Q: The target is UPF0102 protein Trad_0029 from Trueperaceae.

Target sequence: MRHWAEEVAKAHLQRLGYRVVAENYRVRGAEIDLIAEAEGVLVIVEVKQRRRDRFGTPAEQLTPQKLRRLQQAALLYLAERYGRDDLPLRFDAVLVSGSRERYRLEHLQRIL

Starting minibinder: MEEYESDKFKVIREENDDGTITIRVYEKDGDRLRLILRLVQRDGLLYVIFVPAKNPPETLRIAAEALEELQ

Structure prediction before any mutation:
């Protein structure tokens, strides 16, 4: 049960005015942490939890392989929810470090 | 220009001079190719453009399968 980092990421998106439409969307071979709508764009969000320092933590970087899996999952999400407007897809990352009580958050938009 | 081809699909990825990336996903139908989806990546957004005369949910599922085979 994963949660405080995703909880603070979700709250952050909501504070920006995004409408979160799905959490932990799982489909064979892929997973999307958060999906939100923001003014005509569907935002696919990967939440990354960093231990200590944003700099020098390469294992948590989004690889080309992960980005491809996110794209696949996004298309499957659209297929499941067909009947909505065709929305361009935006891929974001939210990096969270620290603890539930004392965290830092960095929102990277348009990571494609 | 990059191409990927399998028994079921052909995917063509092109990067244009203006930095736009276009991905065309084709489904094989015998010895013919049928374009089922165009993806356009521009300015950090991915646009999903359906082709006429298809079932959009099924087309998206097929395209996702084709893109998975790109690796």
């Amino acid at each position: 049960m994963r949660h405080w980092a995703e909880e603070v990421a979700k709250a952050h998106l909501q504070r920006l005015g995004y409408r979160v439409v799905a959490e932990n969307y799982r489909v064979r071979g892929a997973e999307i942490d958060l999906i939100a709508e923001a003014e005509g764009v569907l935002v696919i969000v990967e939440v990354k939890q960093r231990r200590r320092d944003r700099f020098g933590t390469p294992a948590e970087q989004l690889t080309p392989q992960k980005l491809r899996r996110l794209q696949q999952a996004a298309l499957l999400y659209l297929a499941e929810r067909y009947g909505r407007d065709d929305l361009p897809l935006r891929f974001d990352a939210v990096l969270v470090s620290g603890s539930r009580e004392r965290y830092r958050l960095e929102h990277l938009q348009r990571i494609l | 220009m990059e191409e990927y081809e399998s028994d079921k699909f052909k995917v063509i990825r092109e990067e244009n001079d203006d930095g736009t990336i276009t991905i065309r996903v084709y489904e094989k139908d015998g010895d013919r190719l049928r374009l089922i989806l165009r993806l356009v990546q521009r300015d950090g957004l991915l646009y999903v453009i359906f082709v006429p005369a298809k079932n959009p949910p099924e087309t998206l599922r097929i395209a996702a399968e084709a893109l998975e085979e790109l690796q």

A: Every structure and outcome here is computed, and none is measured.

Q: What does Pro56Val do to the binder?

A: Predicted affinity is lower. Pro56, in the binder's helix, rests against the target's Tyr82, whereas valine finds no lasting partner. Proline's compact ring probably suits both the aromatic neighbor and the local backbone shape. The starting design remains the current lead.

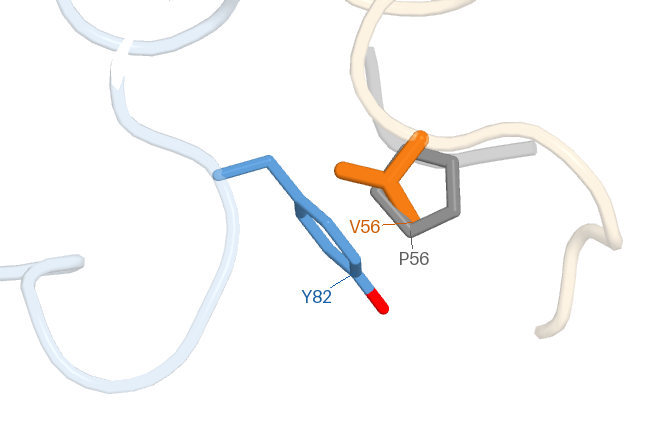
Pro56Val beside the target's Tyr82, with the old side chain in gray, the new one in orange and the target residue in blue. Dashes in these pictures mark polar contacts in a single prediction; the description keeps to bonds found in a majority of the models.

Q: How does Leu39Glu + Glu68Asp fare?

A: The pair comes out behind in the prediction. Binder position 39, on strand 4, only grazes the target's Leu75 with either side chain. In the helix, the shorter Asp68 still touches the target's Gln72 but loses glutamate's hydrogen bond to it. The cost could lie in that lost bond or in placing a charge near leucine.

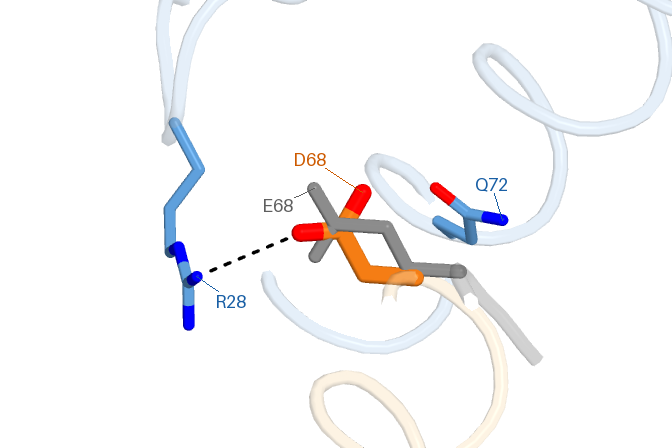
Glu68Asp with the target's Arg28 and Gln72.

Q: And Leu39Phe on its own?

A: Computed binding goes down. The larger ring makes fuller contact with the target's Leu75, and the binder's Ala64 now reaches that residue too. These added contacts don't explain the decline.

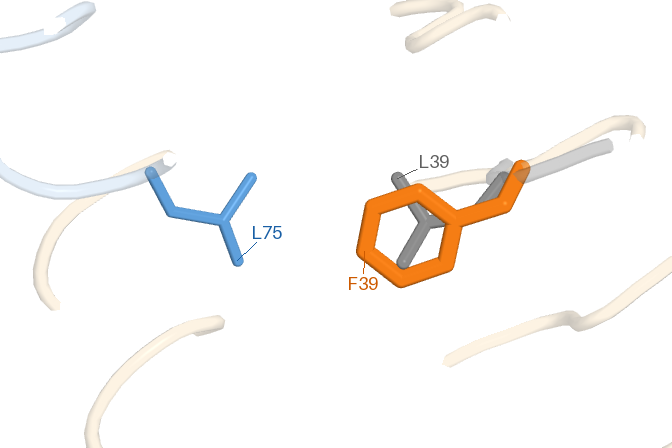
Leu39Phe next to the target's Leu75.

Q: What happens with Leu46Lys?

A: It is predicted to be severely damaging. Leu46, on binder strand 5, forms a backbone hydrogen bond with the target's Leu89 and nestles against Leu89 and Phe91. With lysine, no reliable bound arrangement emerges, plausibly because this greasy patch cannot accommodate a charge.

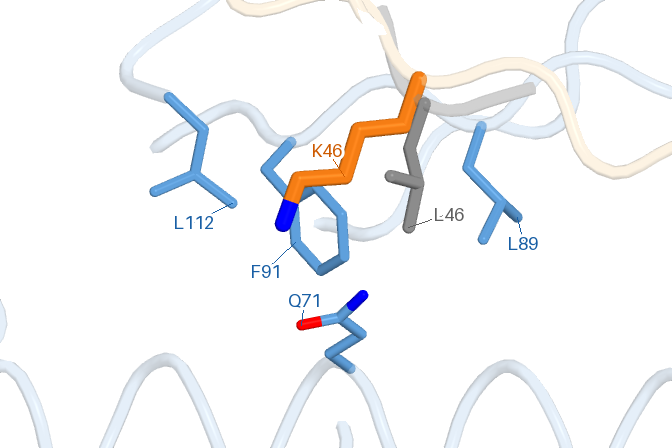
Leu46Lys among the target's Gln71, Leu89, Phe91 and Leu112.

Q: What about Val48Ile, on the same strand?

A: This swap is predicted to improve binding and becomes the current lead. Valine only brushes the target's Leu75, Leu78 and Leu89, while isoleucine settles against Leu75. Its extra carbon likely fills hydrophobic space while keeping the branched shape that strands favor. The binder's Leu46 also gains contact with the target's Leu112, and its Glu68 forms a salt bridge with the target's Arg28.

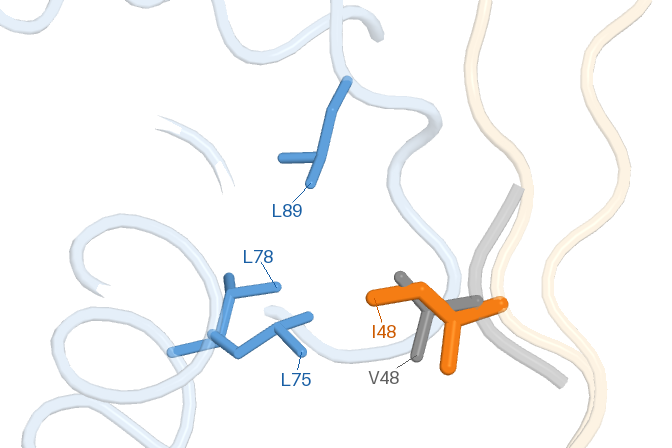
Val48Ile facing the target's Leu75, Leu78 and Leu89.

Q: How does Leu46Ala compare with that lead?

A: Predicted affinity is much lower. The backbone bond to the target's Leu89 survives, but the side-chain contacts with Leu89, Phe91 and Leu112 vanish. The binder's Gln41, Leu45 and Ile48 also lose their respective contacts with the target's Leu112, Pro88 and Leu75. Strand pairing apparently needs the support of a sizable hydrophobic side chain.

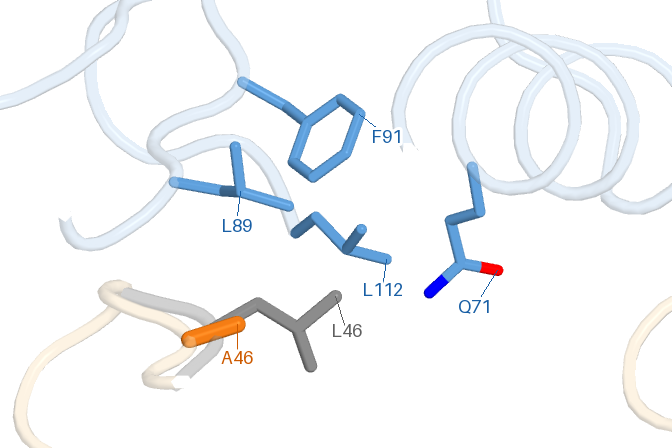
Leu46Ala with the target's Gln71, Leu89, Phe91 and Leu112.

Q: And Leu46Arg?

A: It comes out far behind in the prediction. Leucine's backbone bond and hydrophobic contacts give way to a complex with no dependable placement of the binder. Taken with lysine and alanine, this suggests that position 46 needs both bulk and nonpolar character.

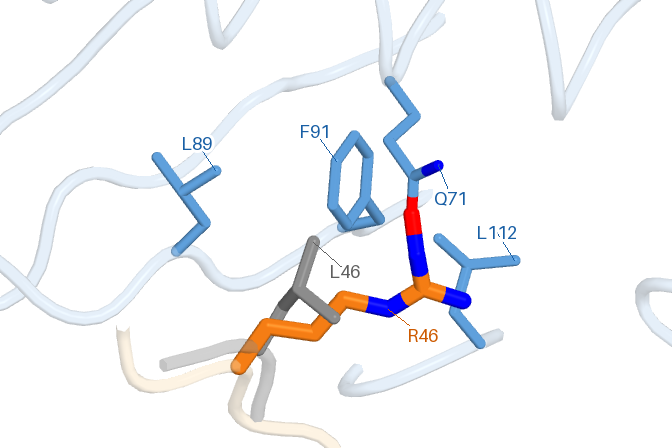
Leu46Arg near the target's Gln71, Leu89, Phe91 and Leu112.

Q: What does the round with Gln41Glu + Tyr47Arg show?

A: Together they are predicted to impair binding. On binder strand 4, Glu41 still touches the target's Leu112 but loses glutamine's hydrogen bond to that residue's backbone, perhaps because a carboxylate has no hydrogen to donate. On strand 5, Arg47 lies against the target's Pro88, as tyrosine does. The binder's Leu45 slips off Pro88 and its Leu46 off Leu112. Neither swap can be blamed separately.

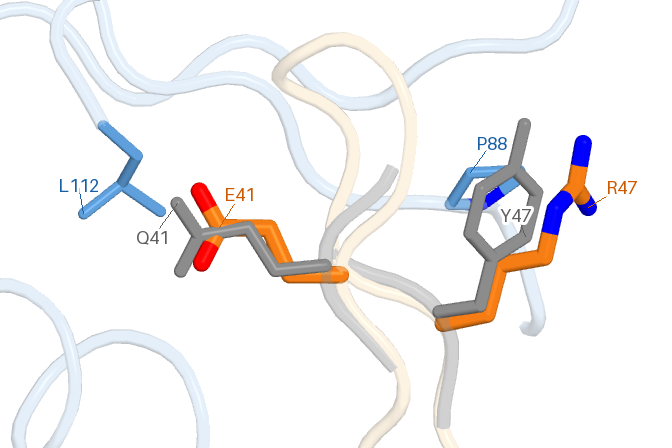
Gln41Glu + Tyr47Arg beside the target's Pro88 and Leu112.

Q: What comes of Ile36Val + Glu68Val?

A: Computed binding goes up, and both swaps join Val48Ile in the current lead. Binder position 36, on strand 4, has no persistent target contact before or after. Val68 gives up the salt bridge to the target's Arg28 but stays against Gln72, which the binder's Ala64 now touches too. The salt bridge seems dispensable, although the gain cannot be assigned to either swap alone.

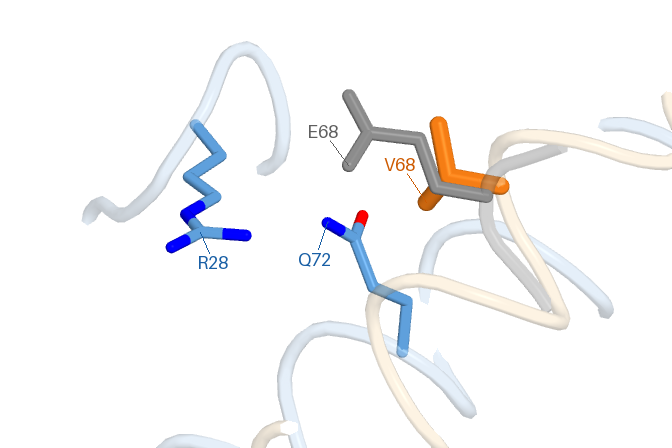
Glu68Val with the target's Arg28 and Gln72.

Q: What is the effect of Pro56Leu?

A: Computed binding goes down sharply. Leucine leaves the target's Tyr82 for Gly83 and Arg84, and the binder's Leu60 loses contact with the target's Leu75. Both valine and leucine forfeit Tyr82, so proline's shape probably matters more here than hydrophobicity alone.

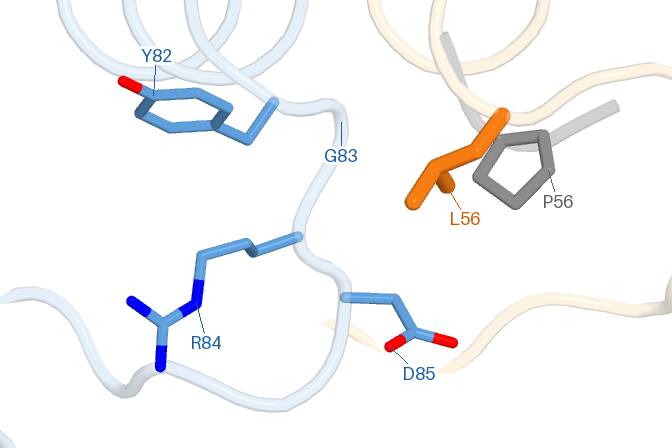
Pro56Leu along the target's Tyr82, Gly83, Arg84 and Asp85.

Q: And Ala64Arg, further along the binder's helix?

A: The swap is predicted to be highly damaging. Ala64 fits against Gln72, Leu75 and Leu76 of the target's helix, whereas the arginine variant has no trustworthy docked structure. A long, charged side chain likely has no room where the helices meet so closely.

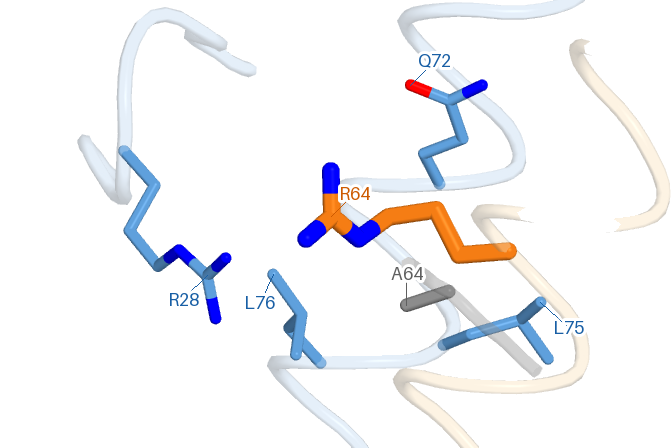
Ala64Arg among the target's Arg28, Gln72, Leu75 and Leu76.

Q: How does Leu60Glu do?

A: It is predicted to impair binding greatly. From the same binder helix, leucine touches the target's Leu75, Leu78 and Ala79, and glutamate keeps only Ala79. The binder's Pro56, Arg61 and Ala64 lose the target's Tyr82, Leu76 and Gln72, respectively. New contacts from binder residues 39, 48 and 67 do not compensate. A charge on this nonpolar surface probably unseats the helix.

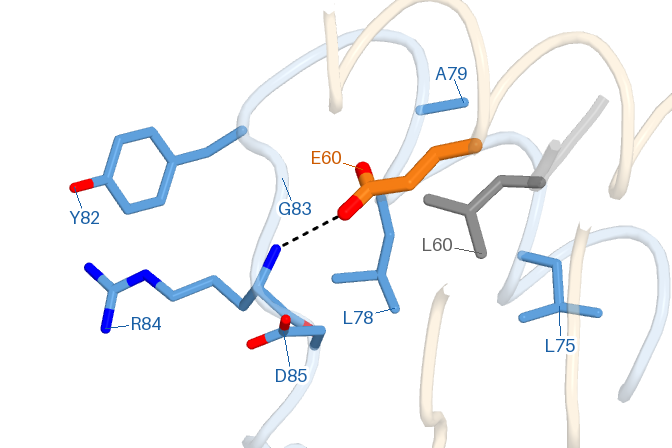
Leu60Glu with the target's Leu75, Leu78, Ala79 and Tyr82 through Asp85.

Q: What about Pro57Gly?

A: Predicted affinity is lower. The binder's Pro57 leans on the target's Tyr82, while glycine merely skims Ala79. Further along the helix, the binder's Arg61 loses the target's Leu76 and its Ala64 loses Gln72. Trading a rigid ring for a flexible residue may loosen this stretch.

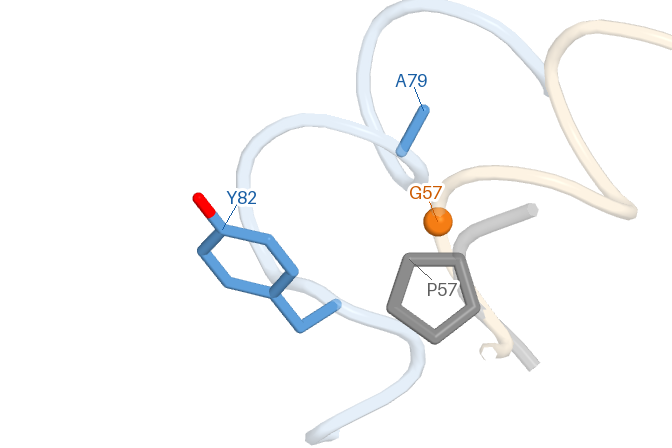
Pro57Gly beside the target's Ala79 and Tyr82.

Q: Where does Leu67Glu land?

A: It comes out behind in the prediction. This binder helix position exchanges contact with the target's Leu75 for a salt bridge and backbone hydrogen bond with Arg68, a hydrogen bond with Gln71, and contacts with Gln71 and Gln72. The binder's Leu39 gains the target's Leu75 and its Ile48 gains Leu78. However, the binder's Ile48 and Leu60 both lose Leu75, its Leu46 loses Phe91, and its Arg13 ends up near the target's like-charged Arg68. The new polar bonds apparently fail to repay those costs.

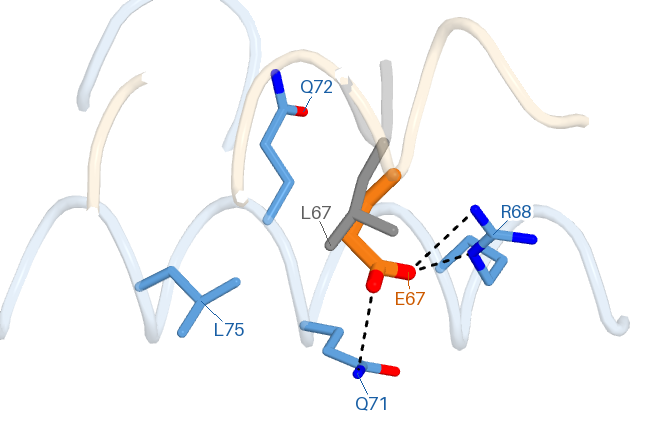
Leu67Glu with the target's Arg68, Gln71, Gln72 and Leu75.

Q: And Phe50Thr, on binder strand 5?

A: Computed binding goes down. Phenylalanine has only glancing contact with the target's Asp86, while threonine touches and hydrogen bonds to Asp85. Meanwhile, the binder's Leu60 loses the target's Leu75. The aromatic ring may help support the binder's own structure, though the contacts don't establish that.

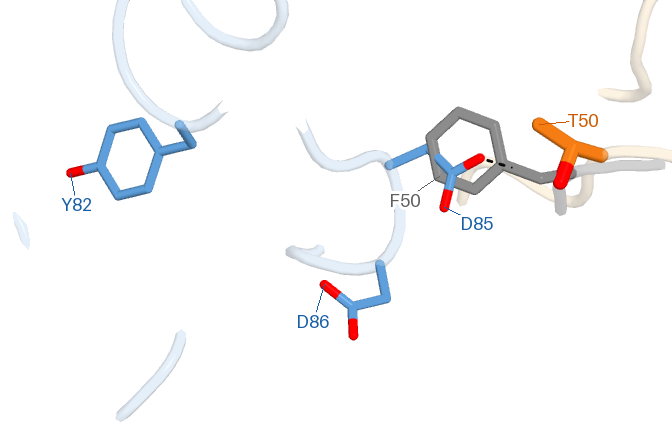
Phe50Thr near the target's Tyr82, Asp85 and Asp86.

Q: What does Ile62Val do?

A: It is predicted to be advantageous and becomes the current lead. Neither side chain at this binder helix position keeps contact with the target, so the effect is presumably indirect. The binder's Leu39 gains the target's Leu75, its Ile48 gains Leu89, and its Ala64 forms a backbone hydrogen bond to Gln72, while Ile48 and Leu60 lose Leu75. The helix may settle differently, but this mixed exchange gives no clear explanation.

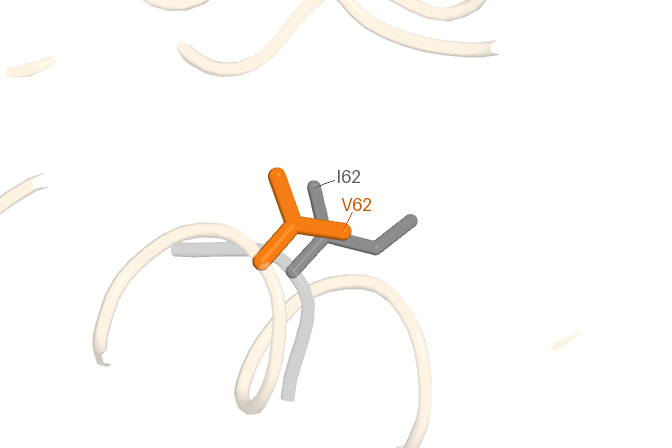
Ile62Val, with no target residue close enough to be drawn.

Q: Which design is best overall?

A: The one carrying Ile36Val + Val48Ile + Ile62Val + Glu68Val. It comes out far ahead of the start in the prediction, with a confidently modelled interface.

Final minibinder: MEEYESDKFKVIREENDDGTITIRVYEKDGDRLRLVLRLVQRDGLLYIIFVPAKNPPETLRVAAEALVELQ

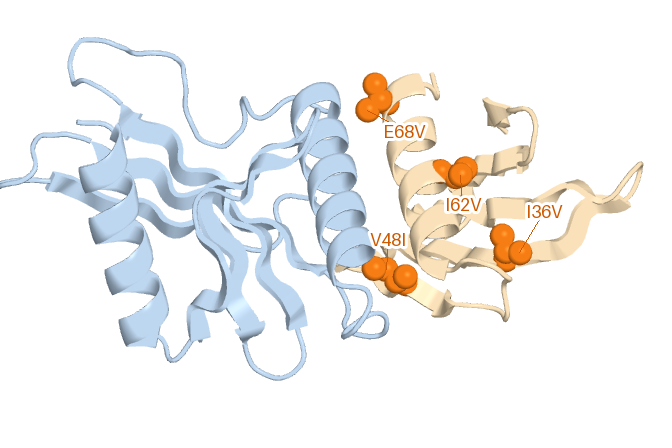
The final complex, with the target in pale blue, the binder in pale orange and the side chains that differ from the start as orange spheres.

Q: What does this target want from a binder?

A: The predictions favor a strand paired with the target's Leu89, alongside a helix covering its surface from Gln71 to Tyr82. On the binder's strand, they favor leucine at 46 against the target's Leu89 and Phe91, isoleucine at 48 by Leu78 and Leu89, and phenylalanine at 50. Binder residues Gln41, Asp43, Leu45 and Tyr47 extend the interface over the target's Pro88, Arg90, Arg110 and Leu112, though none is varied alone.

In the binder's helix, the predictions favor prolines at 56 and 57 near the target's Tyr82, nonpolar leucines at 60 and 67, and a small alanine at 64. Valine is favored at 62 and, as a pair, at 36 and 68.

They argue against charges at binder positions 46, 60, 64 and 67, shrinking Leu46, enlarging Leu39 to phenylalanine, and giving up hydrophobic side chains for extra polar bonds.